# Designing an antibody Fv against a HicB-like antitoxin

The target, a HicB-like antitoxin domain-containing protein from Sphingomonadaceae, presents aromatic rings and prolines alongside acidic side chains and exposed backbone. A binder must cover the nonpolar surface without burying polar groups that have no partner. All structures and binding outcomes here come from computation, not measurement.

Target sequence: MTHYIGVVHKDADSSYGIAFPDLPGCFSAGESLAELERNAIEALELFLDGEDVEAFPASDMTDIRAGLPEDDQGAMLMAVPFVRSGGRTVRVNFTVDAATLAAIDAAAKRRKLSRSAFLVSAAHNEMSGAH

Starting Fv: VH: DVQLQESGPSLVKPSQTLSLTCSVTGDSIKIKILSWIRKFPGNRLEYMGFVFQNGLAYYNPSLKSRISITRDTSKNQYYLDLNSVTTEDTATYYCANSRLNYWGQGTLVTVSA VL: DIVLTQSPATLSVTPGNSVSLSCRASQSGVIYIHWYQQKSHESPRLLIKYNSILESGIPSRFSGSGSGTDFTLSINSVETEDFGMYFCQQTYLFLTTFGGGTKLEIK

The predicted pose of the binder on its target:
Amino acid sequence: MTHYIGVVHKDADSSYGIAFPDLPGCFSAGESLAELERNAIEALELFLDGEDVEAFPASDMTDIRAGLPEDDQGAMLMAVPFVRSGGRTVRVNFTVDAATLAAIDAAAKRRKLSRSAFLVSAAHNEMSGAH
Amino acid sequence: DVQLQESGPSLVKPSQTLSLTCSVTGDSIKIKILSWIRKFPGNRLEYMGFVFQNGLAYYNPSLKSRISITRDTSKNQYYLDLNSVTTEDTATYYCANSRLNYWGQGTLVTVSA
Amino acid sequence: DIVLTQSPATLSVTPGNSVSLSCRASQSGVIYIHWYQQKSHESPRLLIKYNSILESGIPSRFSGSGSGTDFTLSINSVETEDFGMYFCQQTYLFLTTFGGGTKLEIK
């Protein structure tokens, strides 16, 4: 699991913006920091879709801070997770009892995710230990 | 794949507002950010700004007082408004995605009395 | 703002020869240069992304290199279809800038 460091900007309309120095052109926005983080995760996935992720090394937070222009030295930094997937969708099959599948689908719908997106998100959380 | 197409008037008078539309067709879910770029007669390119799908926009500081970039999600359309134009705004205008690997065909706008 | 200076402004070449186009950034640091080709009556086409990564569908005779403030687009064995304008581009945070361009023309 890789974390890309985002530089957070808050404009006059109270919306948050985020840009990634290691991924120029990767941007996201949100009305709150929580929304910004979710949107930033999605932005990383879209930006790196179909790319060789090893071509995009992630700097640590100290190096990002040191490289910012003086006017941006006070900016909030956010570590946004990305799990390298190889960049293409592969069809997989698994077996699960019907009651568990119904619970999975209900949880996915509450989060406005497809079954596949929910399962991938849950697997990422388990791999990172985020519970 | 995704396709982008600019449309709007080809002639605008000085002091008026230049208004253009970018229509997105095909795999439009891949367009989360829409950018506007223009090319001047001398082949110089200028990045004008972009808008997020949620409507938040960022602009080139040189244009910030005159530019508005907006969108209509129900139509998969993005809009450029450039106020108080002069003959120096004569250019070919392009829309493009955030990575600048998908571009529209461009539309020439002439600002002339 | 980061200013990108391209040189030469015009480069004349006989097909079959190789050329290098220069892009210089006004500041050093972590800078990623992207290269575009624009032929007459066409939209810009991405050739090289992130200094040296070839865009899908672009011929391998195109390559990019460089670091710091000096970046180069190389075309090995120029073909007649390669003539046109070439631009470098960078984005830092929310600001995107283009170089002034190099015109590649037949000698």

Numbering is sequential along each chain and follows no antibody scheme. Binder residues are marked heavy or light; all others belong to the target. Initially, side chains from both antibody chains surround target F27, heavy K32 forms a salt bridge with target E42, and heavy R99 and light K49 pair with target E51. Each step mutates the parent sequence, the best design so far.

1. The mutations are Y to N at heavy position 58 and V to L at light position 30. The tyrosine grazes target H9 and G17, and the valine grazes P21. The variant scores level with the parent sequence, which is retained. Heavy N58 has no steady contact, and light L30 only brushes target P21, D22 and I64, so little is apparently gained or lost.

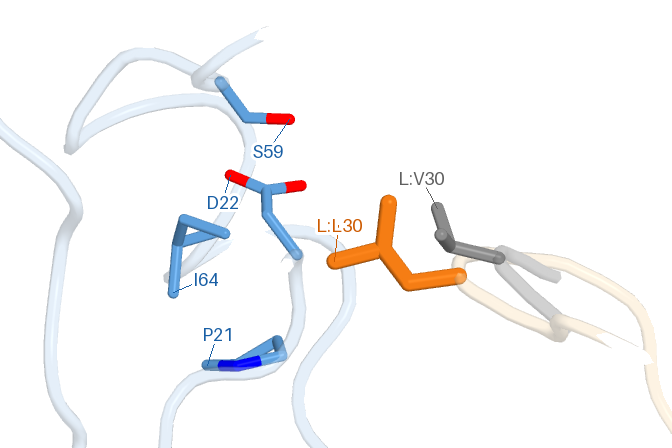
V to L at light position 30, with the old side chain gray, the new one orange, and target P21, D22, S59 and I64 blue. Only one of the repeated predictions is pictured each time, with dashes for its possible hydrogen bonds; the text counts only contacts that most of the models share.

2. This step combines K to H at light position 49, a framework residue paired with target E51, and T to H at light position 91, which rests on P24 and F27. The predicted effect is negative, and both are discarded. No reliable bound structure emerges. A lost salt bridge or crowding near target F27 could be responsible.

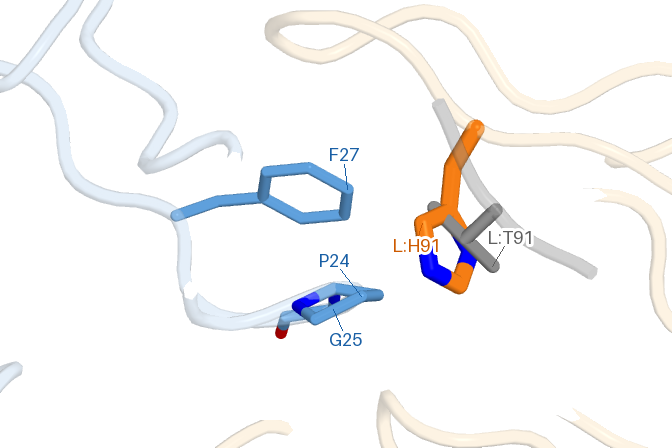
T to H at light position 91, beside target P24, G25 and F27.

3. In CDR-H1, I to F at heavy position 33 replaces a side chain lying against target F27. Predicted binding is essentially unchanged, so isoleucine stays. The phenylalanine meets the same residue, suggesting that an aromatic ring alone adds little here.

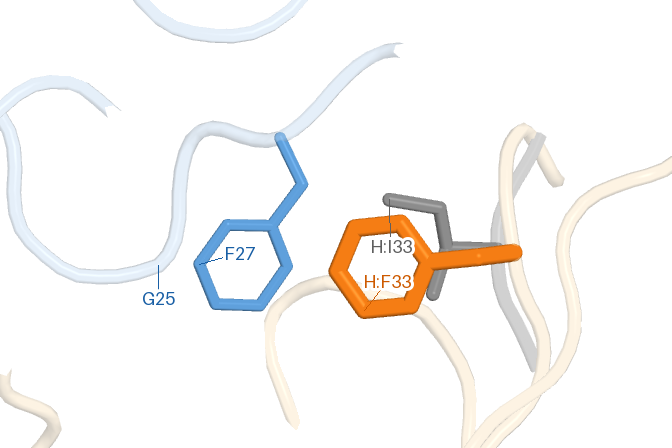
I to F at heavy position 33, near target G25 and F27.

4. Y to N at heavy position 58 recurs, now with Y to V at light position 50. The light tyrosine touches target P24, F47 and F56 and hydrogen-bonds to the P24 backbone. The pair is predicted to be tolerated, without displacing the parent sequence. Light V50 keeps only target F56, and heavy N58 again lacks a steady partner. New contacts, heavy S98 with target F27 and light H34 with target P24, may compensate.

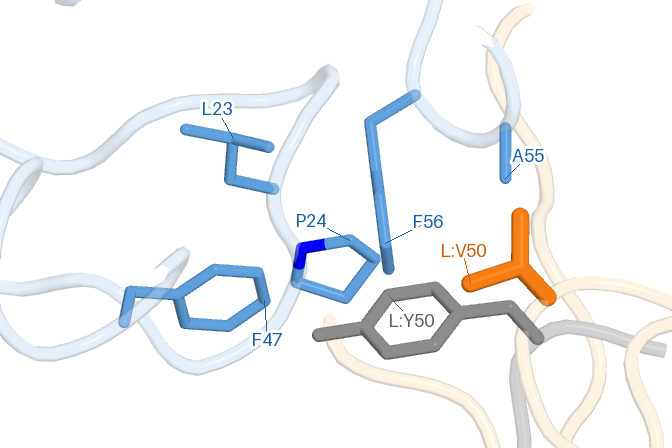
Y to V at light position 50, with target P24, F47 and F56.

5. The mutation F to W at heavy position 52 enlarges a CDR-H2 ring lying along target strand residues F27, S28 and A29. It is predicted to bind worse and is dropped. Tryptophan retains S28 and A29 and hydrogen-bonds to the S28 backbone, but loses F27. The larger ring may fit this strand less well.

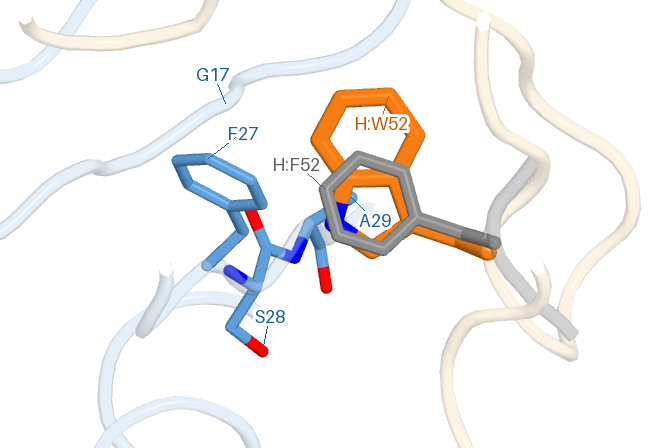
F to W at heavy position 52, beside target F27, S28 and A29.

6. Next comes L to I at heavy position 56, where leucine contacts target S15. The two designs score alike, and leucine remains. Isoleucine reaches A29 and G30 as well as S15, but these additions seem to contribute little.

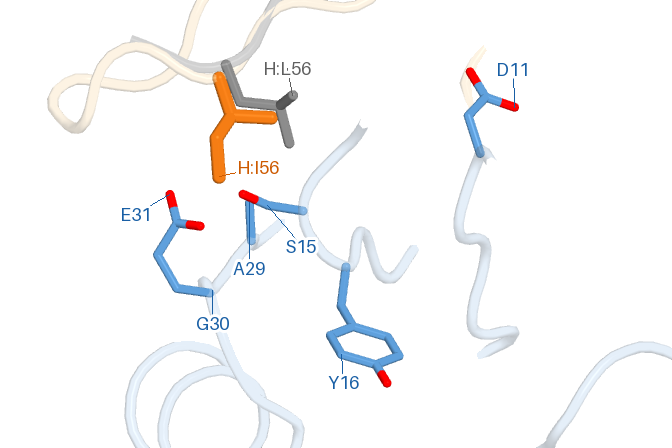
L to I at heavy position 56, near target S15, A29 and G30.

7. K to L at heavy position 32 accompanies S to R at heavy position 98. The lysine pairs with target E42 and leans on L46, while the serine skims G25. The variant scores far below the parent sequence and is set aside. Its placement on the target is uncertain. Removing the partner of E42 and crowding in a long arginine are both plausible causes, and this step cannot separate them.

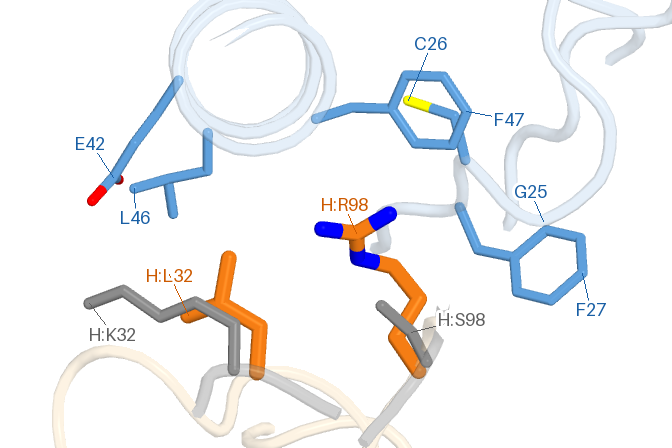
K to L at heavy position 32 and S to R at heavy position 98, with target G25, F27, E42 and L46.

8. The mutations are F to Q at heavy position 50, which contacts target F27, and L to W at light position 93, which contacts V7 and A19. Together they are predicted to be severely damaging, and neither is kept. With no dependable structure, the reason is conjecture: glutamine may cover F27 poorly, or tryptophan may be too large for its site.

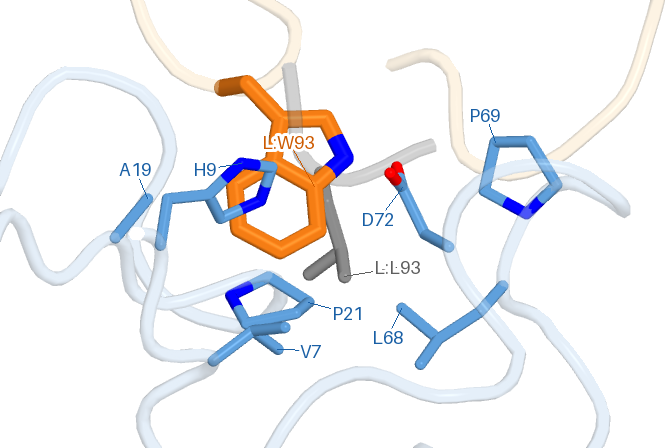
L to W at light position 93, among target V7, A19, L68 and P69.

9. L to F at heavy position 56 puts a ring where leucine meets target S15. The predicted effect is neutral, leaving the parent sequence in place. The ring spreads over S15, Y16, G17 and A29, while heavy F52 loses target F27. As in step 6, wider contact from this position brings no evident benefit.

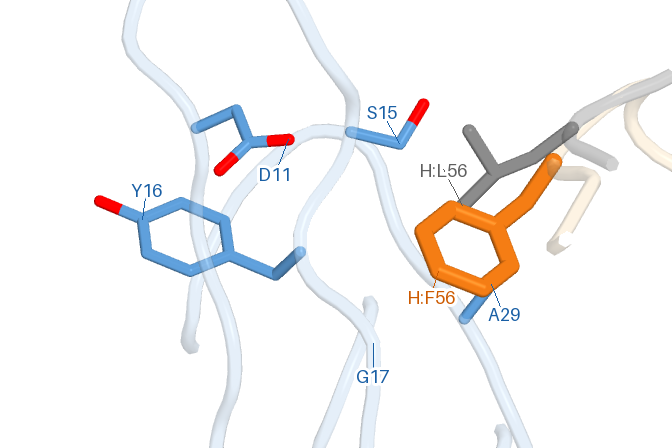
L to F at heavy position 56, with target S15, Y16, G17 and A29.

10. Two neighbors of target F27 change: F to Y at heavy position 50 and F to L at light position 94. The light phenylalanine also covers target H9, G17, I18 and A19. The variant is greatly inferior by the score and is rejected. Its contacts cannot be assigned confidently. Leucine may underfill a broad patch, or the tyrosine hydroxyl may be buried without a partner.

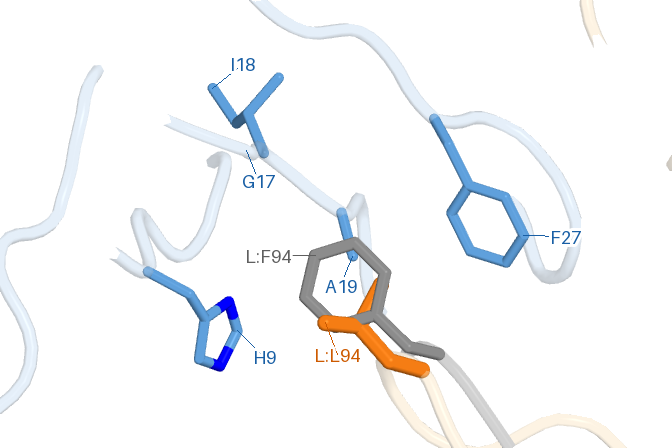
F to L at light position 94, with target H9, G17, I18, A19 and F27.

11. CDR-H3 receives S to L at heavy position 98 and R to Y at heavy position 99. The serine skims target G25; the arginine pairs with E51 and engages F47 through packing and a backbone hydrogen bond. This design scores below the parent sequence and is not kept. Heavy L98 reaches target F27, but heavy Y99 merely brushes G25. Light Y32 gains target A55 and F56, and light L93 gains P21. These additions probably fail to replace the arginine's interactions, although the leucine may also carry a cost.

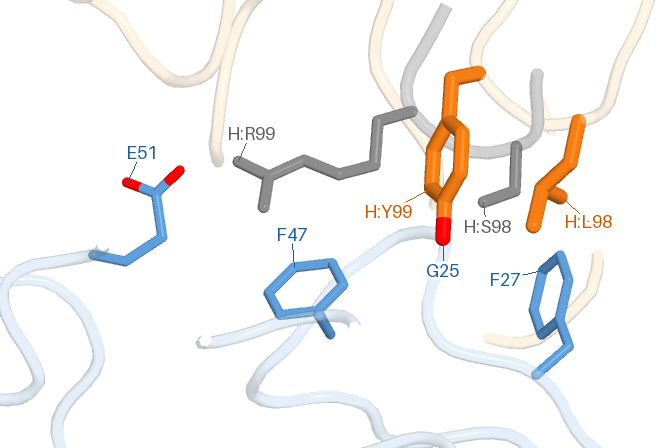
S to L at heavy position 98 and R to Y at heavy position 99, with target G25, F27, F47 and E51.

12. I to Y at heavy position 33 comes with N to S at heavy position 54. The isoleucine lies against target F27, and the asparagine grazes A29 and G30. The pair is predicted to bind better and enters the parent sequence. Heavy Y33 keeps target F27 and hydrogen-bonds to the G25 backbone. Heavy S54 only grazes target A29, and heavy R99 loses its packing against F47. Since phenylalanine is neutral in step 3, the tyrosine hydroxyl is a likely contributor, though the serine's share is unknown.

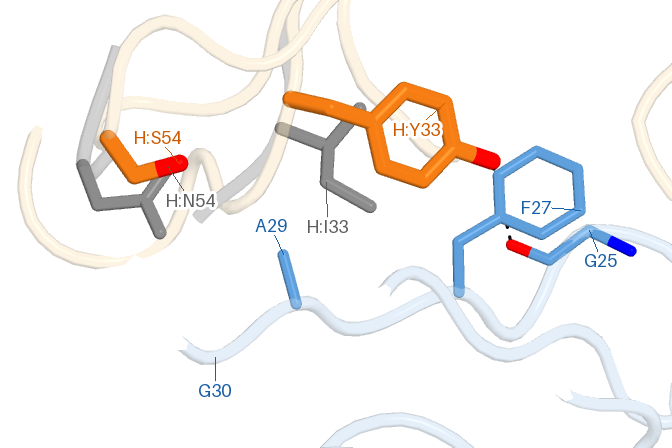
I to Y at heavy position 33 and N to S at heavy position 54, with target G25, F27, A29 and G30.

13. Q to E at heavy position 53 and G to K at light position 29 replace residues with no steady target contact. The predicted effect is positive, and both are carried forward. Heavy E53 still lacks a partner, whereas light K29 hydrogen-bonds to the backbone of target G67. Light Y32 gains packing with target F56 and a hydrogen bond to the A55 backbone. These light-chain contacts may explain the gain, but neither mutation is tested alone.

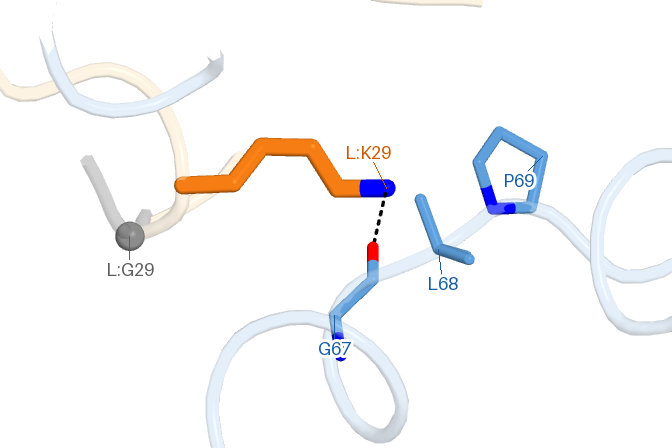
G to K at light position 29, near target G67, L68 and P69.

14. This step makes Y to K at heavy position 33 and Y to Q at light position 32. The heavy tyrosine engages target G25 and F27, and the light one P24, A55 and F56. The result is predicted to bind much worse, so both tyrosines stay. No convincing binding arrangement is found. Flexible polar side chains presumably cover these nonpolar surfaces less well than rings do.

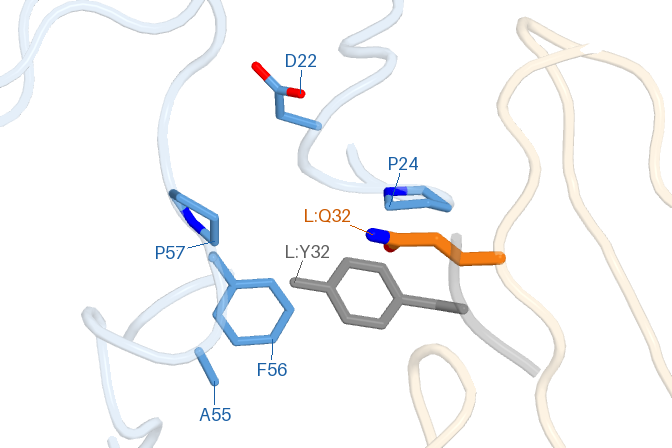
Y to Q at light position 32, with target P24, A55 and F56.

15. F to W at heavy position 52 returns in the current parent sequence, where phenylalanine still contacts target F27, S28 and A29. It scores far below that parent and is discarded. Tryptophan keeps those neighbors, and heavy R99 regains packing with target F47, so the contacts do not explain the loss. Taken with step 5, the result suggests that the larger ring fits poorly even when it reaches F27.

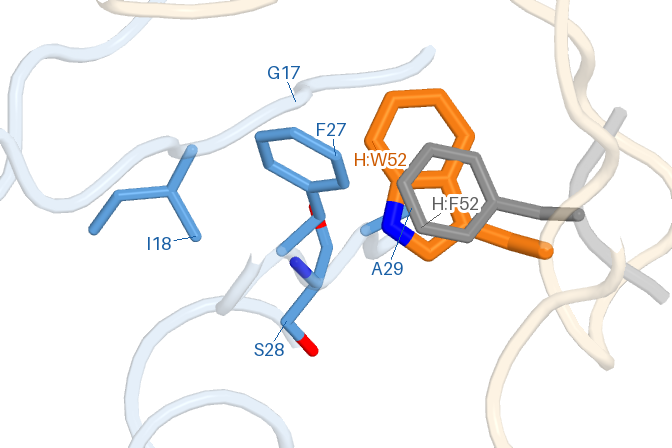
F to W at heavy position 52, with target G17, I18, F27, S28 and A29.

16. In CDR-L1, V to F at light position 30 replaces a valine that now has no persistent target contact. The mutation is predicted to be advantageous and is adopted. The ring settles against target P21, S59, D63 and I64, and light Y92 also gains P21. Meanwhile, light Y32 loses target A55 and F56, and light Y50 loses its hydrogen bond to P24. Phenylalanine probably spans a gap that valine, and the leucine of step 1, leave largely open.

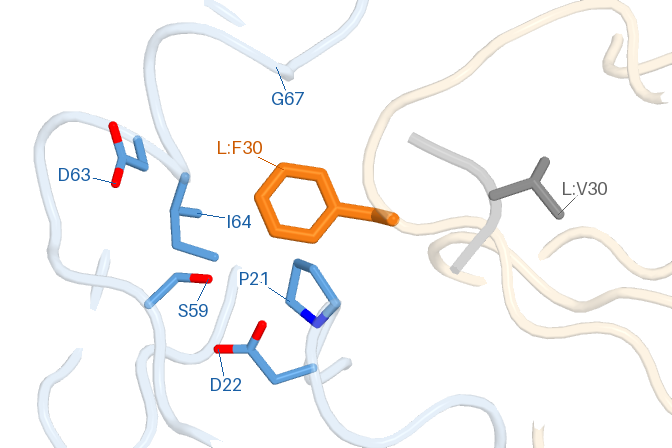
V to F at light position 30, among target P21, S59, D63 and I64.

The best design carries heavy Y33, E53 and S54 with light K29 and F30. It is predicted to bind far better than the starting Fv, and its interface is modelled with confidence.

Final Fv: VH: DVQLQESGPSLVKPSQTLSLTCSVTGDSIKIKYLSWIRKFPGNRLEYMGFVFESGLAYYNPSLKSRISITRDTSKNQYYLDLNSVTTEDTATYYCANSRLNYWGQGTLVTVSA VL: DIVLTQSPATLSVTPGNSVSLSCRASQSKFIYIHWYQQKSHESPRLLIKYNSILESGIPSRFSGSGSGTDFTLSINSVETEDFGMYFCQQTYLFLTTFGGGTKLEIK

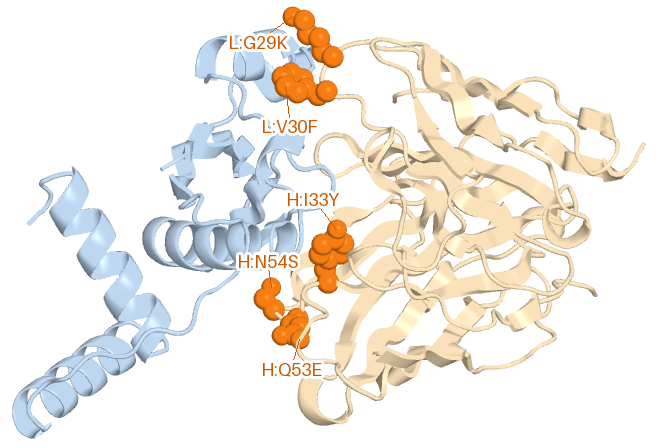
The whole final complex, with the target pale blue, the binder pale orange, and side chains that differ from the start as orange spheres.

The predictions favor an aromatic enclosure around target F27, built from heavy Y33, F50 and F52 and light F94, with the small light T91 alongside. Tyrosine suits heavy position 33, apparently because it offers both a ring and a hydrogen bond to the target backbone. Phenylalanine at light position 30, the only isolated improvement, extends the interface over target P21 and I64. Light Y32 and Y50 cover target P24, while light Y92 and L93 meet P69.

Around this core, the predictions favor positive side chains opposite the target's acids: heavy K32 at E42, heavy R99 and light K49 at E51, and, in the final model, heavy K30 at D49. Heavy positions 56 and 58 and light position 50 accept the substitutions tried in the starting Fv, although heavy Y58 hydrogen-bonds to target H9 in the final design.

The clearest thing to avoid is tryptophan at heavy position 52. Paired mutations that remove salt bridges or replace the core rings are also predicted to be damaging, though individual blame is uncertain. Additional contact is not sufficient in itself: the favored designs reach unused surface and backbone while preserving the aromatic core and its charged border.